The starting design is a 93-residue minibinder that lays a β-sheet and the end of a helix against the FKBP-type domain of human FKBP11, a peptidyl-prolyl cis-trans isomerase.

Target sequence: GDTLHIHYTGSLVDGRIIDTSLTRDPLVIELGQKQVIPGLEQSLLDMCVGEKRRAIIPSHLAYGKRGFPPSVPADAVVQYDVELIALI

Starting binder: QENPPQRMTFNFRAGKGESVRVFINLRPRKDEDGELYWQLQANLVLFDEDGNVLAQKNEDIKVPAEDAELSDEQRKKIKKAALKEVRKFLKQL

Here is the predicted structure of the unmutated complex.
């Protein structure tokens, strides 16, 4: 798959931030390698370079019943604000 | 002119059929004293036994370097740094 350079901010729907790339270099990932939660990968598949997108991801396509303590509770809907910086 | 970042992948067992894959992009850098290090972008992913993604985490890691090319010894140091992050990741779960 394509190699993507993205900036992202993941948050809970109440606005609490899970993680962000904005204080670091863009994240470099390859589509199809299962490098991110499935809902985020699905959103990335049809993005254009320069596009900014807000993805609202249901828990079964995110962190599921387990969550990712302490930042992501069980069964959480998560939001990812994503910018596609480059596609290689 | 511009080269893509160098890449490494490590796989670690996490017990109960689970595993962690670490995807690493790295580039050489110099610190404030002029000493070389590898700046690692580490993407850690937890998988269940069926290959489904359960969790992910991204970390920046610095590993001391002796030169800008990856020797076998440098690769071992990077793997040790990755394993340390995997242990922290699993302990969080």

All structures and shifts in binding described here are computed, and none has been confirmed by measurement.

The binder's Asn25, Gln41, Asn43 and Gln56 hydrogen-bond to the target's backbone between Pro26 and Ile37. Its Lys57, Phe89, Gln92 and Leu93 gather around Phe68 in a target loop, and salt bridges reach the target's Asp25, Glu30 and Arg66. Each variant is compared with its parent, the best design up to that point.

## E18D

With E18D, predicted binding is essentially unaffected. Binder residue 18, on strand 2, keeps its salt bridge to target Arg66 despite losing a methylene group, and binder Leu54 gains contact with the same arginine. The long, flexible arginine can probably accommodate either acid. The parent stays.

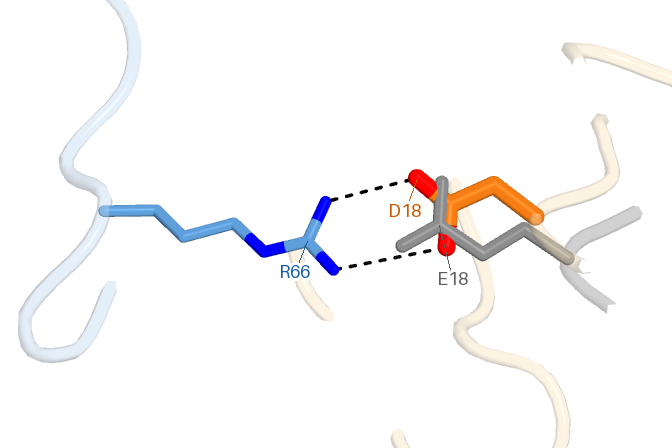
E18D beside target Arg66, with the old side chain gray, the new one orange and the target blue. In every panel, a dashed line is a polar contact in that particular model; the text follows the consensus of the predictions, so the two can differ.

## R7K/Q41Y/Q92F

The prediction for R7K/Q41Y/Q92F is that binding is down. On binder strand 3, Gln41 hydrogen-bonds to the backbone of target Pro26 and Val28. Tyrosine engages target Asp25 instead, and binder Asn25 also loses its bond to Val28. On strand 1, Lys7 only grazes target Glu30, while on the helix Phe92 trades target Phe68 and a backbone bond for packing against Pro69 and Pro70. Lost backbone recognition is a plausible cause, though the changes cannot be separated. None is kept.

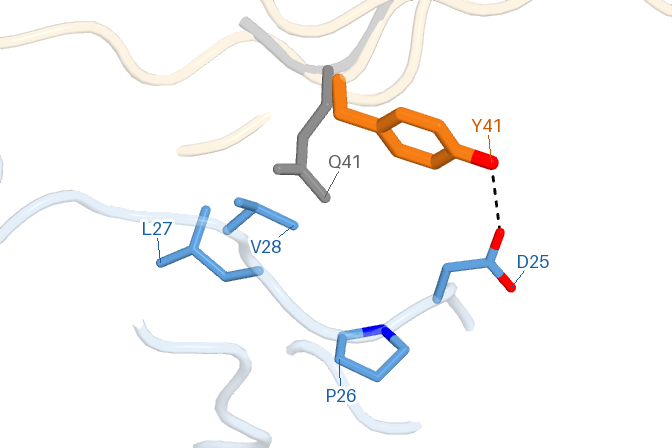
Q41Y with target Asp25, Pro26, Leu27 and Val28.

## A55P/Q56A/Q92E

For the binder carrying A55P/Q56A/Q92E, modelled association is disfavored relative to the parent. On binder strand 4, Ala56 loses the glutamine's packing against target Val36 and Ile37 and its bond to the Ile37 backbone. Neighboring Pro55 touches target Ile37 and Tyr63, but proline lacks the amide hydrogen used in strand pairing. Binder Glu92 retains only a faint contact with target Pro69. Any of these could contribute, and the variant is dropped.

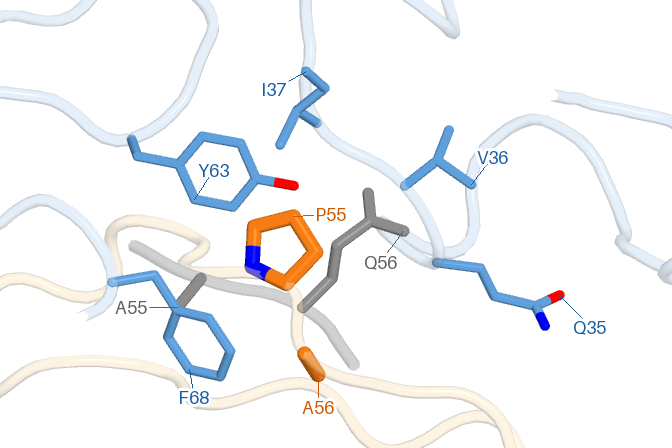
Q56A and A55P with target Val36, Ile37, Tyr63 and Phe68.

## Q6P/A55M/N58Q

The affinity of the Q6P/A55M/N58Q variant is estimated to be lower than the parent's. Binder Met55 reaches beyond target Tyr63 to Arg66 and Phe68, and Gln58 keeps the bond to target Tyr8 while adding a backbone bond to Arg24. However, binder Arg29 loses target Asp25, and binder Asn43 loses side-chain contact with target Gln35. The binder's residue 6 has no lasting target contact in either form, though proline might disturb strand 1. The parent is retained.

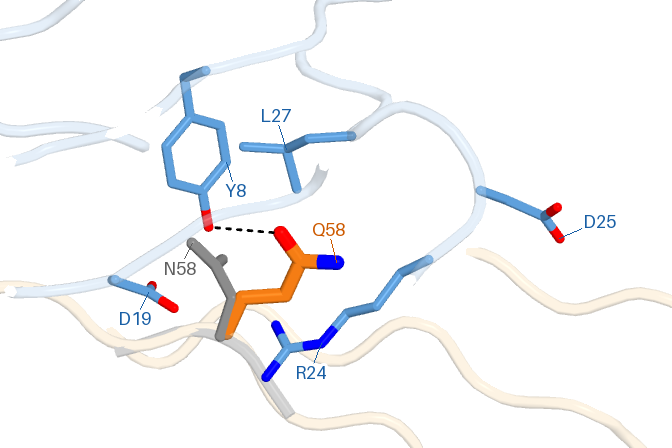
N58Q with target Tyr8, Arg24 and Leu27.

## R7L

After R7L, the binder is expected to hold the target more loosely than the parent does. Leucine cannot replace the salt bridge to target Glu30 and finds no stable partner. Binder Asn43 also loses its side-chain bond and packing with target Gln35, and binder Gln56 no longer packs against target Ile37. The cost may therefore lie in the lost charge pair or in these indirect shifts. The starting design remains the parent.

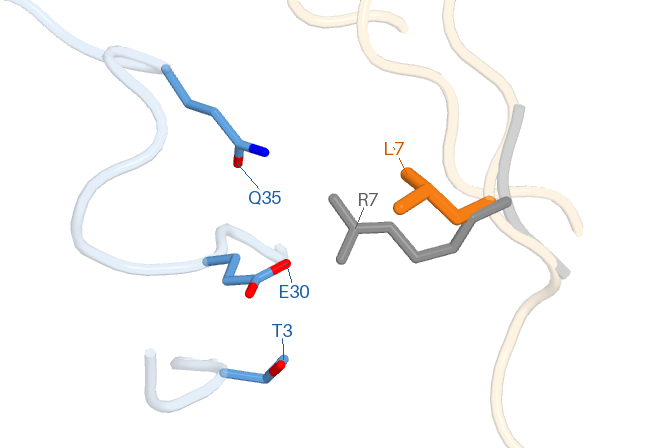
R7L with target Thr3, Glu30 and Gln35.

## E2S/P5M/A55I

With E2S/P5M/A55I, predicted binding improves. Where binder Ala55 touches only target Tyr63, isoleucine also meets Arg66 and Phe68. In the binder's N-terminal loop, Met5 gains contact with target Val28, while Ser2 stays unengaged. Isoleucine is hydrophobic and β-branched, which suits a strand facing aromatic rings. Methionine reaches the same residues in an unsuccessful variant, however, so either shape or the accompanying changes probably matter. This variant becomes the parent.

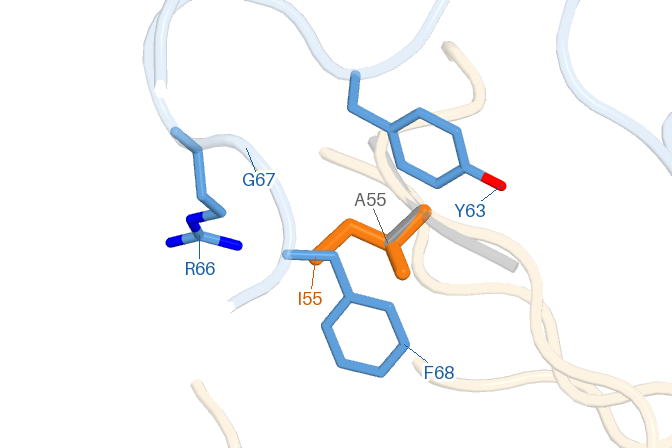
A55I with target Tyr63, Arg66, Gly67 and Phe68.

## N25A

The prediction for N25A is that binding is flat. On binder strand 2, alanine still rests against target Val28 but cannot hydrogen-bond to its backbone. That bond appears dispensable by itself, perhaps because it only just repays the cost of removing water from the amide. Asn25 stays in the binder.

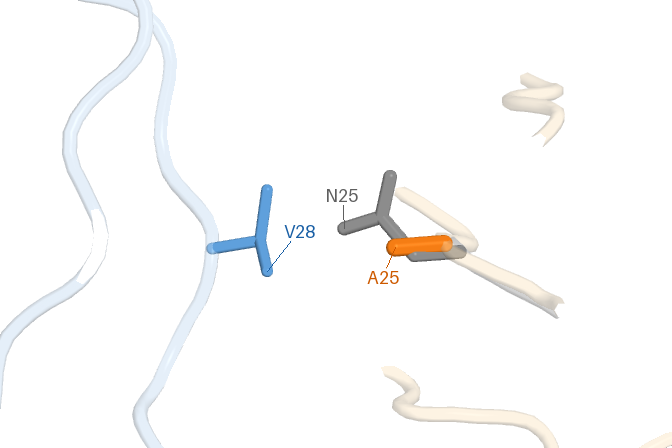
N25A beside target Val28.

## Q39H

For the binder carrying Q39H, modelled association is slightly favored over the parent. Gln39, on binder strand 3, has no persistent target contact, and histidine merely brushes target Asp25. The contacts do little to explain this small gain, but the change is carried forward.

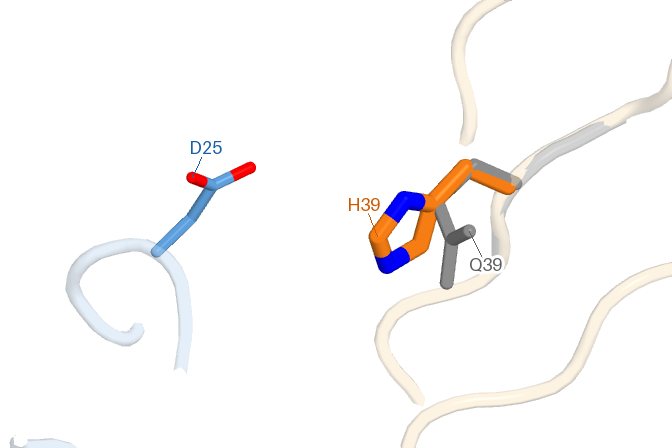
Q39H beside target Asp25.

## E18V/Q56A/Q92K

The affinity of the E18V/Q56A/Q92K variant is estimated to be far lower than the parent's, and no reliable bound arrangement emerges. In the parent, Glu18 pairs with target Arg66, Gln56 contacts target Val36, Ile37 and Tyr63, and Gln92 engages target Phe68 and Pro69. Valine removes the charge and alanine the amide, while lysine adds a positive charge by a largely nonpolar patch. The recurrence of Q56A suggests that this glutamine matters, without isolating it. The variant is dropped.

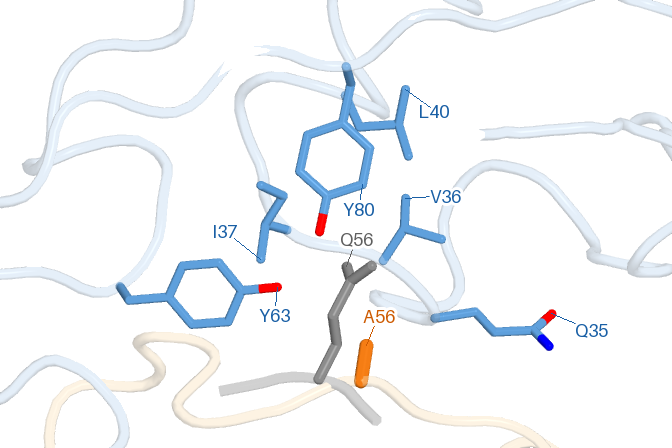
Q56A with target Val36, Ile37, Tyr63 and Tyr80.

## N25A/R29A/Q41R

After N25A/R29A/Q41R, the binder is expected to hold the target far more loosely, and its placement is uncertain. The changes remove binder Arg29's salt bridge to target Asp25, along with the amides that bond to the backbone of target Pro26 and Val28. Since N25A alone is tolerated, suspicion falls on R29A, Q41R or the combined loss of polar anchors. The parent stands.

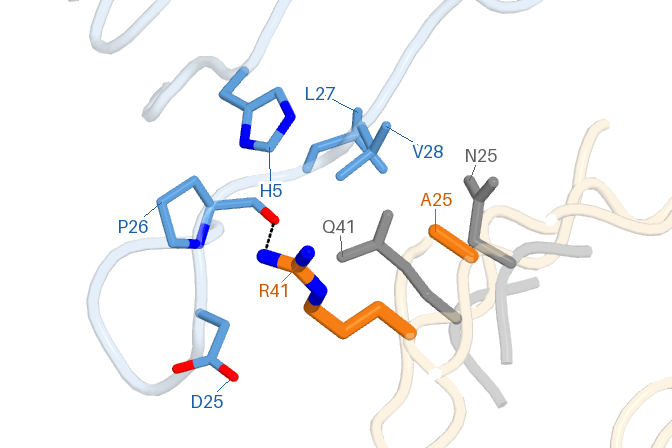
Q41R and N25A with target Asp25, Pro26, Leu27 and Val28.

## H39N/I55Q/Q92W

With H39N/I55Q/Q92W, predicted binding suffers. Binder Gln55 bonds to the backbone of target Gly67, but gives up Arg66 and sets a polar group against Tyr63 and Phe68. Binder Trp92 spreads over target Phe68, Pro69 and Pro70 at the expense of a backbone bond, and Asn39 loses the light touch on target Asp25. The bond from binder Gln56 to target Ile37 also disappears. Polarity at position 55 is one plausible cost, and none of the changes is kept.

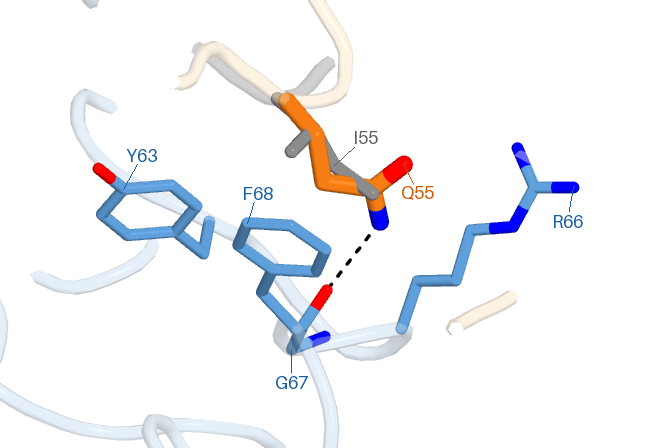
I55Q with target Tyr63, Arg66, Gly67 and Phe68.

## R7L/N43L/F47L

The prediction for R7L/N43L/F47L is that binding is up. On binder strand 3, Leu43 exchanges hydrogen bonding with target Gln35 for packing against both Leu27 and Gln35. Binder Leu7 again forfeits the bridge to target Glu30, and Leu47 scarcely reaches target Lys34, against which the phenylalanine rests. Elsewhere, binder Leu46 and Val53 gain contact with target Arg66 and Val36, respectively.

Because R7L alone is unfavorable in the starting design and F47L reduces direct contact, nonpolar packing by Leu43 is an attractive explanation, though it is never isolated. Such packing might also depend less on binder Arg7 than the asparagine's contacts do. All three changes pass into the new parent.

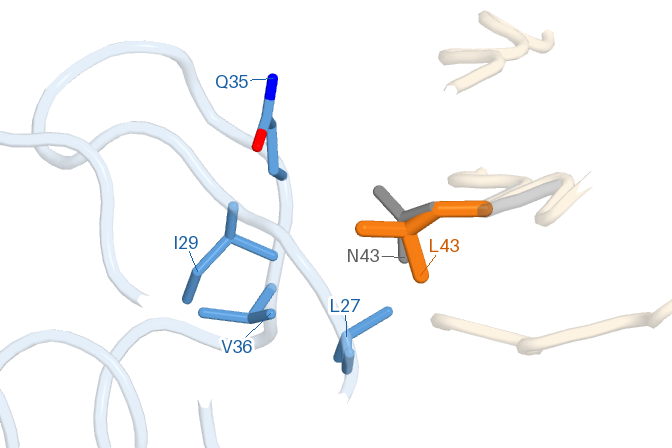
N43L with target Leu27, Ile29, Gln35 and Val36.

## F23K/I55W/N58Q

For the binder carrying F23K/I55W/N58Q, modelled association is strongly disfavored relative to the parent. Binder Lys23 bonds to the backbone of target Val28 as binder Asn25 loses that bond. Trp55 leaves target Arg66 and reaches Ile18 and Val72, while binder Gln58 keeps the asparagine's partners. These plentiful contacts do not explain so large a drop, although crowding by the indole or partial burial of the lysine may contribute. The variant is dropped.

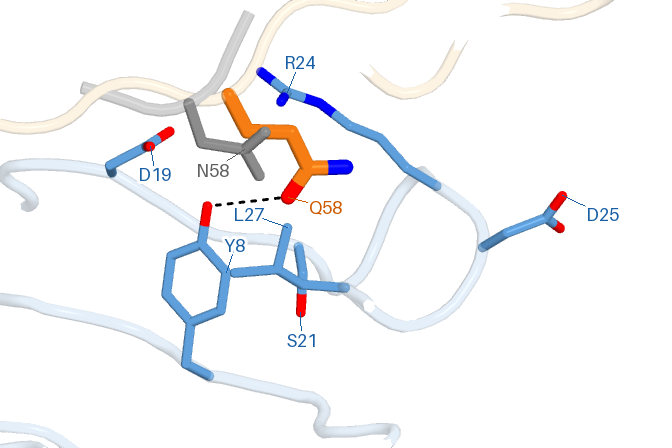
N58Q with target Tyr8, Asp19, Arg24 and Leu27.

## Q41V/N52W/V53Y

The affinity of the Q41V/N52W/V53Y variant is estimated to be far below the parent's, with no dependable model of the complex. Valine cannot make binder Gln41's side-chain bonds to the target backbone. In a binder loop, large rings replace Asn52, which skims target Lys34, and Val53, which fits against target Lys34, Val36 and Ile37. Lost bonding and excess bulk are both plausible causes, and the parent is retained.

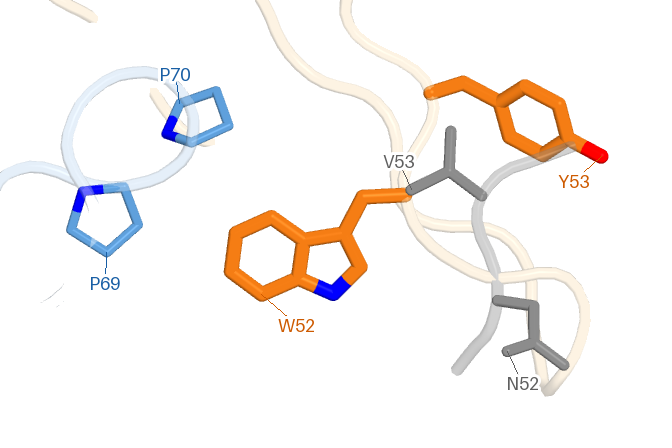
V53Y and N52W with target Pro69 and Pro70, the old binder laid onto the new pose.

## F23Q

After F23Q, the binder is expected to hold the target about as tightly as the parent does. On binder strand 2, packing against target Gln35 gives way to a hydrogen bond with it, and binder Arg21 gains bonds to the backbone of target Gln33 and Lys34. Polar contacts seem to compensate for the missing ring. The change is not adopted.

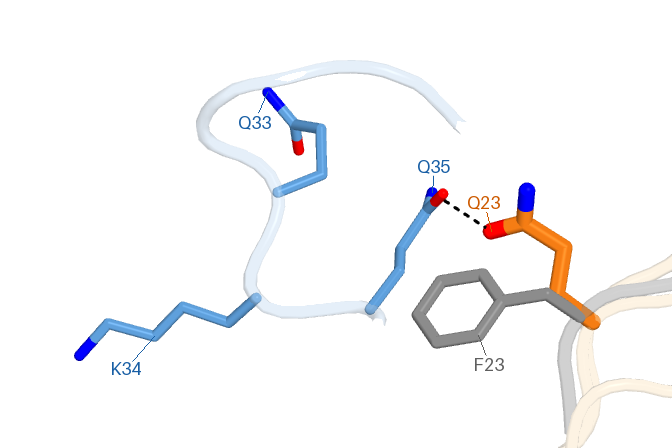
F23Q with target Gln33, Lys34 and Gln35.

## Q92W

With Q92W, predicted binding is little affected. This binder helix position moves from target Phe68 to Ser71. Binder Lys57 also leaves Phe68, but binder Leu46 and Leu54 take up contact with the ring, which may offset the loss. The result hints that tryptophan is not the main liability in H39N/I55Q/Q92W, although the parents differ. Gln92 stays.

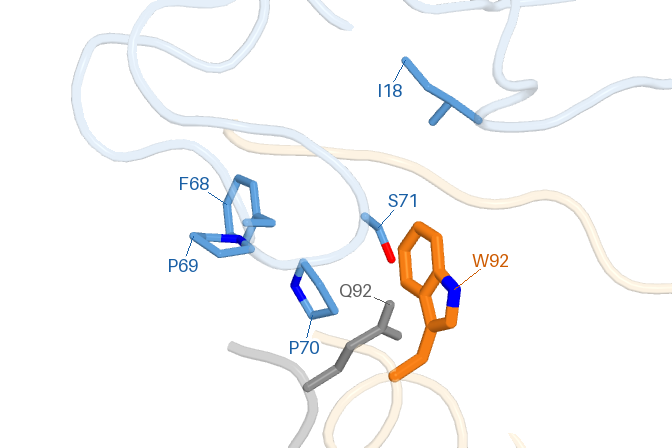
Q92W with target Phe68, Pro69, Pro70 and Ser71.

## F23L/L43N/L54W

The prediction for F23L/L43N/L54W is that binding is sharply down, and the binder cannot be placed with confidence. In the parent, Phe23 rests on target Gln35, Leu43 spans target Leu27 and Gln35, and Leu54 lightly touches target Ile37, Ala62 and Tyr63. The drop is consistent with a role for Leu43, but a bulky tryptophan on strand 4 or the change at position 23 could also be responsible. The variant is dropped.

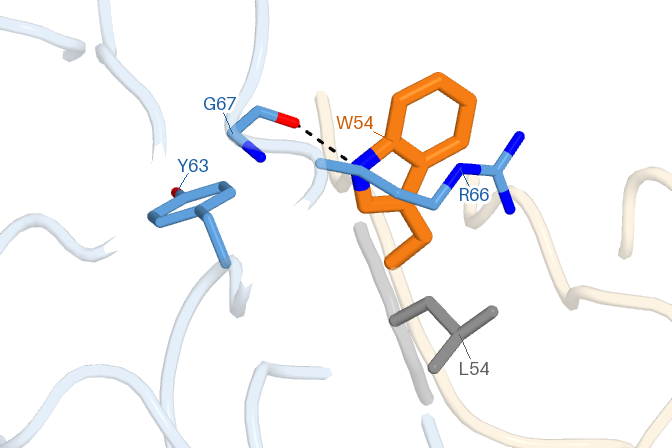
L54W with target Tyr63, Arg66 and Gly67.

## The resulting design

The best design carries E2S/P5M/R7L/Q39H/N43L/F47L/A55I. It is predicted to bind far better than the starting design, and its interface is modelled with confidence.

Final binder: QSNPMQLMTFNFRAGKGESVRVFINLRPRKDEDGELYWHLQALLVLLDEDGNVLIQKNEDIKVPAEDAELSDEQRKKIKKAALKEVRKFLKQL

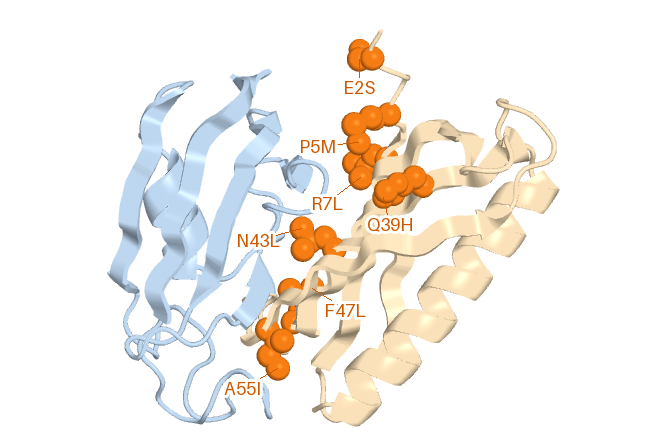
The final complex, with the target pale blue, the binder pale orange and side chains that differ from the start as orange spheres.

## What the target asks of a binder

The predictions favor a sheet that combines amide anchors with moderately sized hydrophobic side chains. Binder Gln41 bonds to the backbone of target Pro26 and Val28, Gln56 to the target's Ile37 backbone and Tyr80, and Asn58 to target Tyr8. Among these anchors, binder Leu43 covers target Leu27 and Gln35, Val53 meets target Val36 and Ile37, and Ile55 lies against target Tyr63, Arg66 and Phe68. The binder's Phe89 and Leu93 help enclose Phe68, while its Glu18, Arg29 and Asp60 complement the target's Arg66, Asp25 and Arg24.

The binder tolerates a shorter acid at 18, alanine at 25, glutamine at 23 and tryptophan at 92, each without predicted gain. The predictions disfavor variants that replace Gln41 or Gln56, lengthen Asn58, put proline in a strand or place large aromatics at positions 52 to 55, although this evidence comes from combined changes. They also disfavor replacing Arg7 with leucine on its own in the starting design. Added contacts are no assurance of better predicted binding, especially when existing anchors are lost along the way.